User: How does this 63-residue minibinder sit on its target, the anti-sigma F factor of Clostridium botulinum?

Target: MYENKMNLEFVSKSQNEAFARVAVAAFIAQLDPTIDEISDVKTAVSEAVTNSIIHGYENKEDGIIKIEVEICDGEVTIEITDNGKGIEDIPKVMEPLYTSRPDLERSGMGFTVMETFMDGLLVESEKEKGTRVRMKKKFNILS

Starting design: MKIRYEADYDPSDPARIERREMLRRFRRELEEAGVPPEEARRLLQEAAALLRPDGNGRIEIER

Advisor: The binder's first strand pairs with the target's backbone from D119 to K127. Its first helix covers target F117 and points arginines at target D36, D40 and D119, while its second helix lies against target E47, T112 and V113. All structures and outcomes here come from computation, not measurement.

User: Taking this as the working design, do the binder mutations R16L and A49F favour or disfavour binding?

Advisor: They are predicted to do neither, so the working design stays. L16 gives up arginine's hydrogen bonds to the target backbone, while F49 rests against target P102 and E105. The changes may offset each other, or both may matter little.

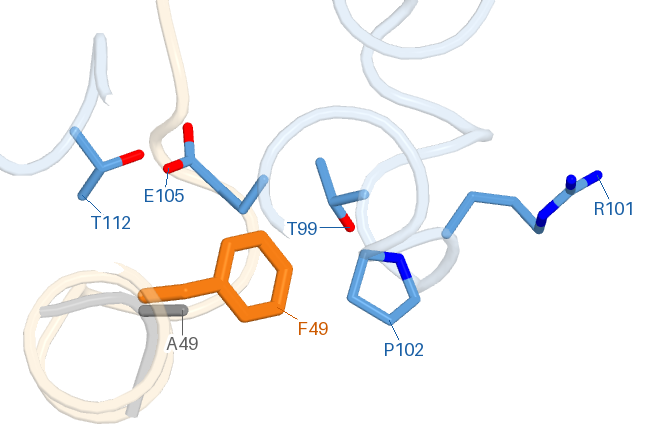
A49F is shown with the old side chain in gray, the new one in orange, and target residues including P102 and E105 in blue. In every panel, a dashed line is a polar contact in that particular model; the text counts only contacts that most of the models share.

User: What do R20Q and R41Y do to binding?

Advisor: They impair predicted binding and are dropped. Q20 loses the salt bridge to target D119, and Y41 loses the one to target E47. Neutral side chains probably suit this acidic surface less well, though either mutation could be responsible.

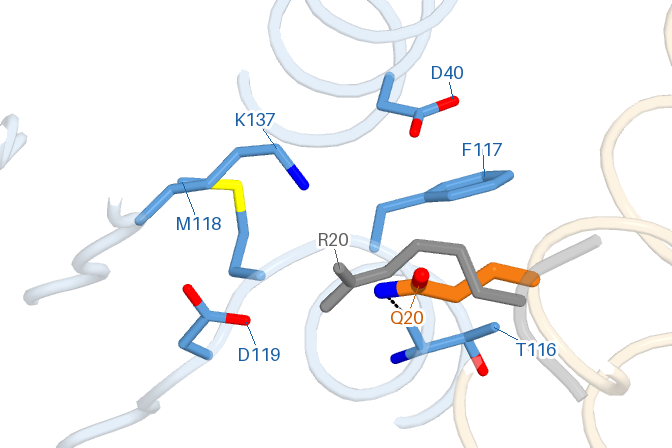
R20Q is shown near target T116, F117 and D119.

User: What's the effect of A49L with G57R?

Advisor: Positive, by prediction, so this mutant becomes the working design. L49 reaches target E105, which alanine only grazes, and R57 forms a salt bridge with it where glycine has no lasting contact. Binder Y5 also gains a hydrogen bond to that glutamate, suggesting a benefit from surrounding it.

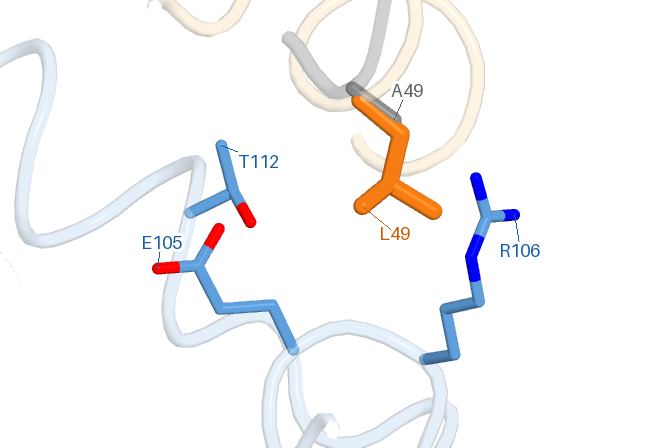
A49L is shown beside target E105, R106 and T112.

User: Do R20Q and A48L make the binder less effective?

Advisor: Yes, far less effective in the model, and neither is kept. Q20 again loses the bridge to target D119. L48 keeps alanine's contacts with target T112 and V113 and adds T116, but may be too bulky for this close approach between helices.

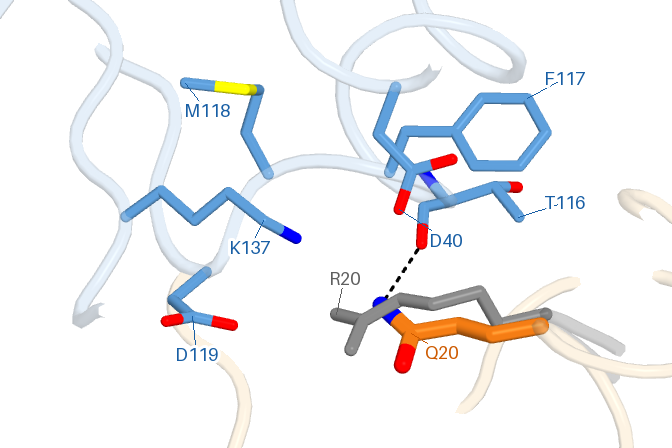
R20Q is shown with target T116, F117 and D119.

User: Do R4M and R20V favour or disfavour binding?

Advisor: Neither, as computed, so the working design stands. M4 still touches target L122 but loses the bridge to E124, and V20 loses the bridge to target D119. Those bridges look dispensable, which casts suspicion on R41Y and A48L in the R20Q mutants without clearing glutamine itself.

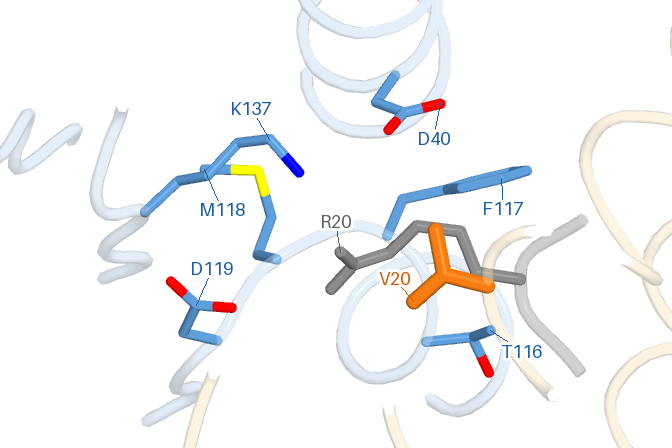
R20V is shown near target D40, F117 and D119.

User: Explain what D8I and L44A do to binding.

Advisor: They greatly impair modelled binding and are discarded. On the first strand, I8 cannot replace aspartate's salt bridge to target K136. On the second helix, A44 is too short to reach target V113 as leucine does. Either loss could account for the drop.

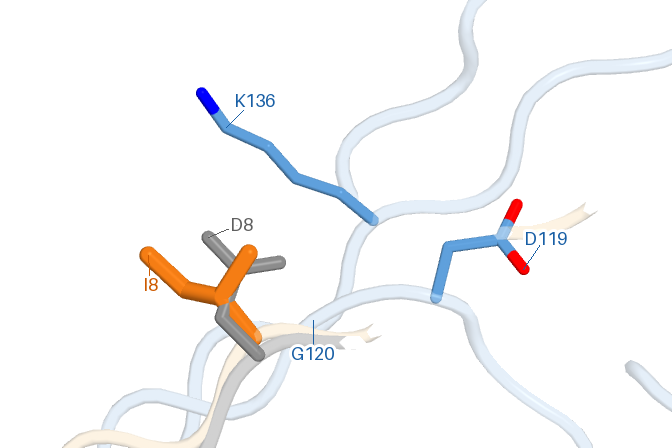
D8I is shown beside target D119, G120 and K136.

User: What's the effect of K2E with R41N?

Advisor: Negative, according to the prediction, so neither carries forward. E2 puts an acid beside target E126, where lysine lies in the working design. N41 loses the bridge to target E47 and contacts with T50 and N51. As with R41Y, removing this arginine may be costly.

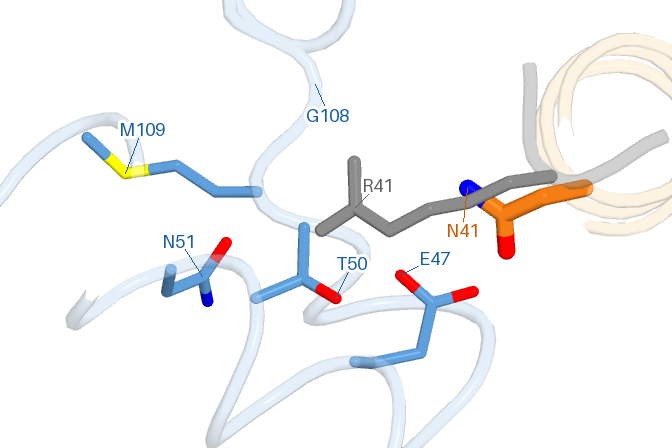
R41N is shown with target E47, T50 and N51.

User: Do Y9R and R28E render the binder less effective?

Advisor: Yes, it is expected to bind less well, and both are dropped. R9 bridges to target E115 but gives up tyrosine's packing there and the backbone hydrogen bond to target D119. E28 turns a salt bridge with target D36 into a likely repulsion.

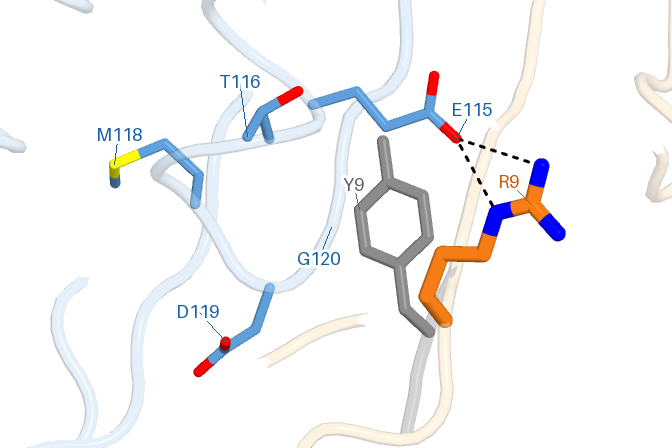
Y9R is shown near target E115 and D119.

User: Do R16H and R57Y favour or disfavour binding?

Advisor: They do neither in the model, and the working design is unchanged. H16 trades a hydrogen bond to the backbone of target E115 for one to D119 and contact with T116. Y57 exchanges the bridge to target E105 for a hydrogen bond to target R101. These may be roughly even trades.

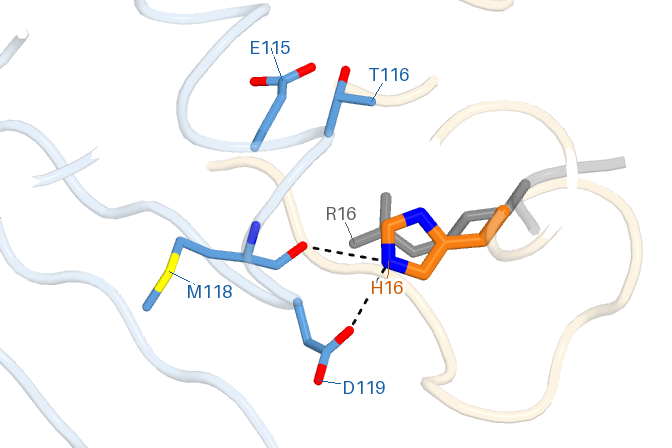
R16H is shown with target E115, T116, M118 and D119.

User: What do R24L and R52Y do to binding?

Advisor: They sharply impair predicted binding and are set aside. L24 loses the bridge to target D40 and contact with F117. In the loop after the second helix, Y52 loses the bridges to target D103 and E105. Removing positive charge from two acidic patches is the likely cost.

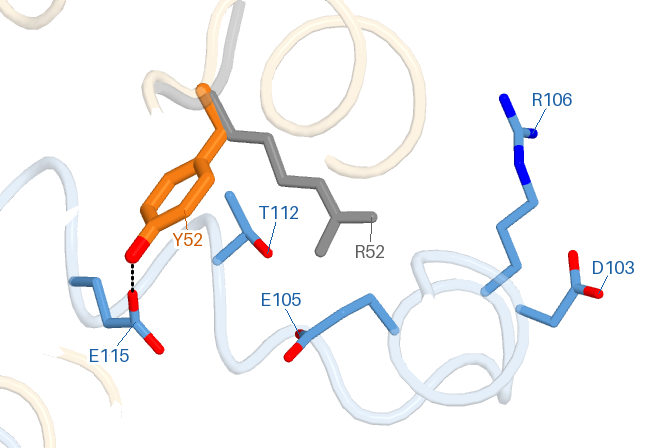
R52Y is shown near target D103, E105 and T112.

User: What's the effect of R27F with I61T?

Advisor: Negative, and strongly so as computed, so neither is kept. F27 still meets target F117 but cannot supply arginine's hydrogen bonds to target S39 and T43 or its bridge to D40. On the second strand, the smaller, polar T61 loses contact with target I90 and P102.

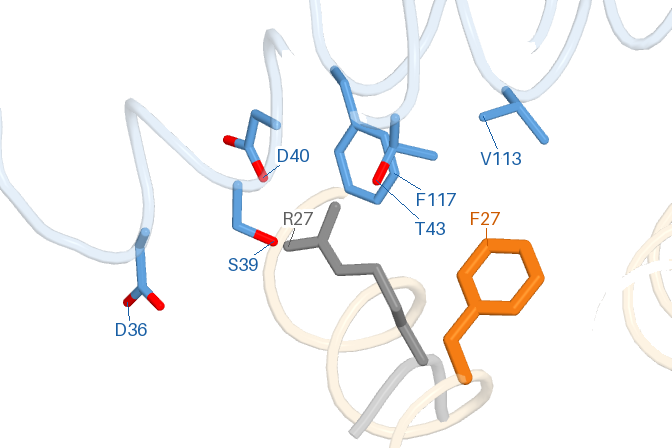
R27F is shown among target S39, D40, T43 and F117.

User: Do Y9P and P11A make the binder less effective?

Advisor: Yes, predicted binding weakens, so the working design stays. P9 loses tyrosine's hold on target E115 and the backbone hydrogen bond to target D119, consistent with proline having no amide hydrogen. In the following loop, A11 no longer rests on that aspartate.

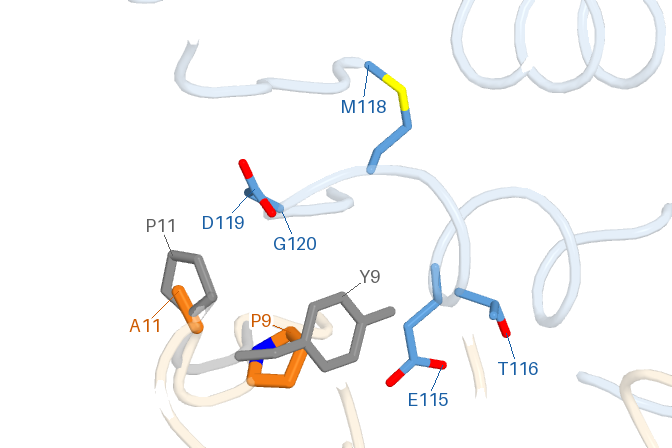
Y9P and P11A are shown beside target E115 and D119.

User: Do R24L and R52Q favour or disfavour binding?

Advisor: They strongly disfavour it in the model and are discarded. L24 again loses target D40 and F117, and Q52 forms neither of arginine's bridges to target D103 and E105. Both R24L mutants fare badly, but both also remove binder R52, so the effects cannot be separated.

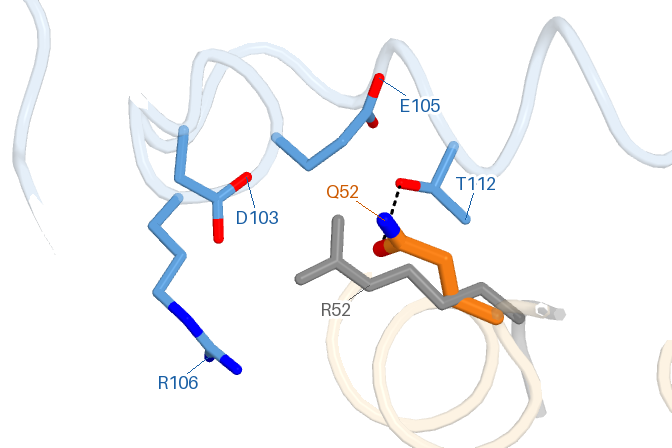
R52Q is shown near target D103, E105 and T112.

User: Explain what K2E and Q45D do to binding.

Advisor: They impair computed binding and are dropped. E2 again sits by target E126, while D45 replaces glutamine's hydrogen bond to target E47 with a like charge and loses contact with target G110 and V113. Repulsion is plausible at both sites.

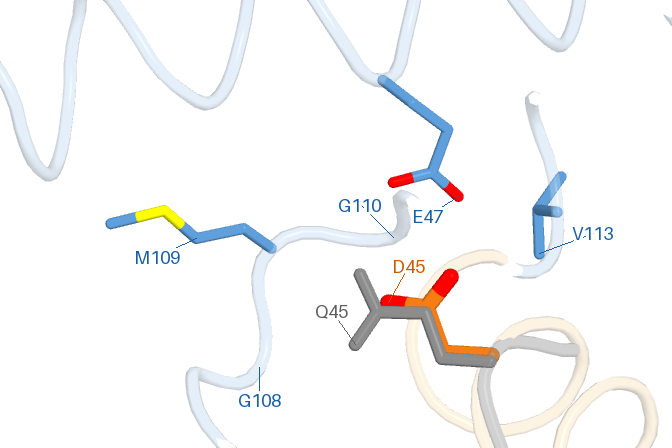
Q45D is shown with target E47, G110 and V113.

User: What's the effect of L44F with Q45E?

Advisor: Negative, by prediction, so neither carries forward. F44 adds target F117 to leucine's contact with V113, but binder L23 loses its own contact with target F117, perhaps through crowding. E45 gives up the hydrogen bond to target E47, an unpromising partner for another acid.

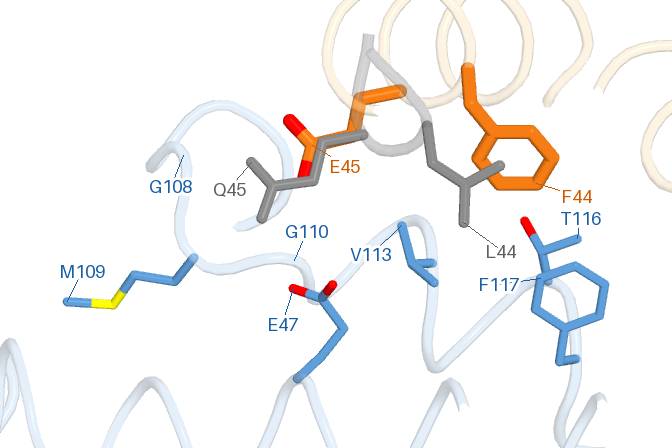
Q45E and L44F are shown near target E47, V113 and F117.

User: Do R16H and P37R render the binder less effective?

Advisor: No, it is predicted to be more effective, and this mutant becomes the working design. H16 again contacts target T116 and hydrogen-bonds to D119. On the second helix, R37 bridges to target E17, despite nearby target R21, where proline has no stable contact. That new bridge is a plausible cause, though neither mutation appears alone.

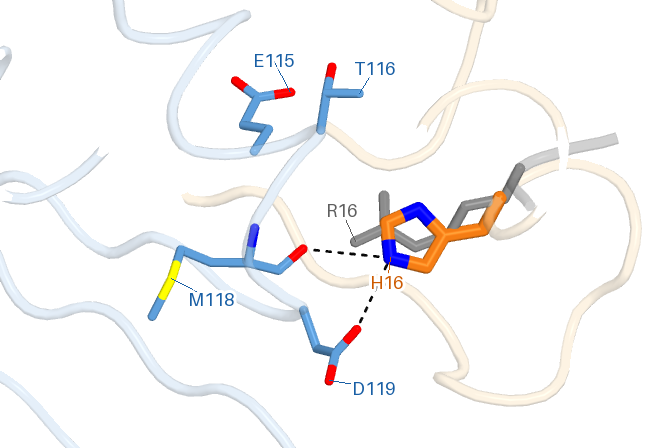
R16H is shown beside target T116, M118 and D119.

User: Do L49A and I59L favour or disfavour binding?

Advisor: Neither, as modelled, so the working design stands. A49 still touches target E105, and L59 sits more closely against target I90 and P102 than isoleucine does, while binder Y5 loses contact with target E105. Leucine at 49 may be unnecessary, unless L59 compensates.

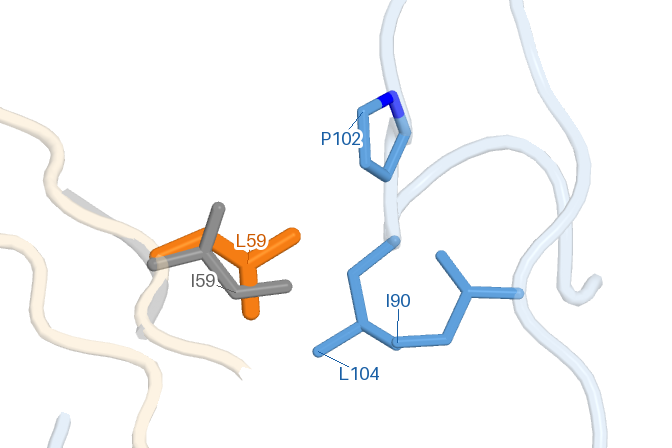
I59L is shown with target I90, P102 and L104.

User: What do H16F and R52K do to binding?

Advisor: They impair predicted binding and are not kept. F16 stays against target T116 but cannot make histidine's hydrogen bonds to target M118 and D119. K52 bridges to target E105 and E115 but loses D103, so charge alone may not substitute for arginine.

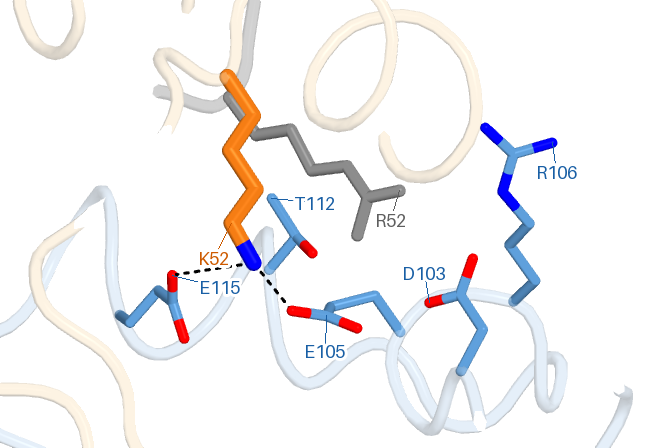
R52K is shown near target D103, E105 and E115.

User: What's the effect of K2M with L44F?

Advisor: Negative, as computed, so both are dropped. M2 keeps lysine's contact with target E126 without the charge. F44 presses on target T43 and F117, which leucine only brushes, while binder R24 loses contact with target F117. Both L44F mutants cost a first-helix residue this contact, which suggests crowding.

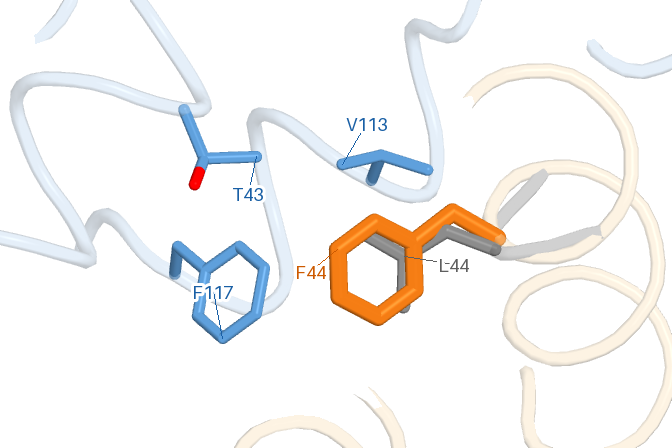
L44F is shown beside target T43, V113 and F117.

User: Which design comes out best overall?

Advisor: The one carrying R16H, P37R, A49L and G57R. It is predicted to bind far better than the start, and its interface is modelled with confidence.

Final design: MKIRYEADYDPSDPAHIERREMLRRFRRELEEAGVPREEARRLLQEAALLLRPDGNRRIEIER

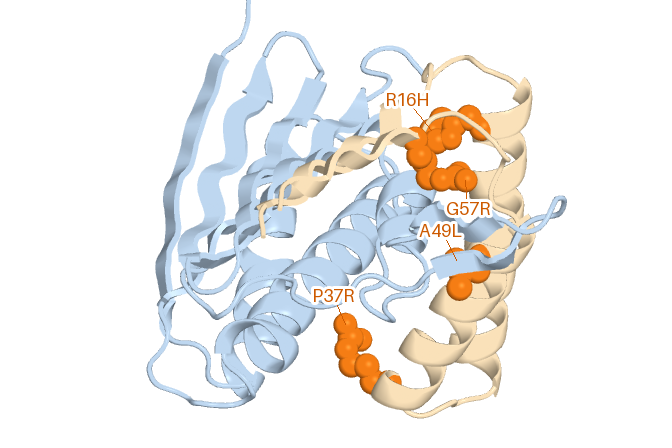
The whole final complex is shown with the target in pale blue, the binder in pale orange and the side chains that differ from the start as orange spheres.

User: What does this target want from a binder?

Advisor: The predictions favour a paired strand backed by helices that bring positive charge to the target's acids. Because the mutations come in pairs, each position's role is an inference.

On the binder's strands, they favour tyrosines at 5 and 9 against target E115, an acid at 8 for target K136, and a hydrophobic residue at 61 for target I90 and P102. Elsewhere they favour arginines at 24 and 27 for target D40, at 28 for target D36, at 41 for target E47, and at 52 for target D103 and E105. The predicted gains come with arginine at 37 and histidine at 16, and with arginine at 57 and leucine at 49. Binder positions 4, 16, 20, 49 and 57 tolerate some substitution.

The predictions argue against acids at binder positions 2, 28 and 45, proline at 9, and extra bulk at 48. At 44, beside target V113 and F117, they favour a mid-sized leucine over either alanine or phenylalanine.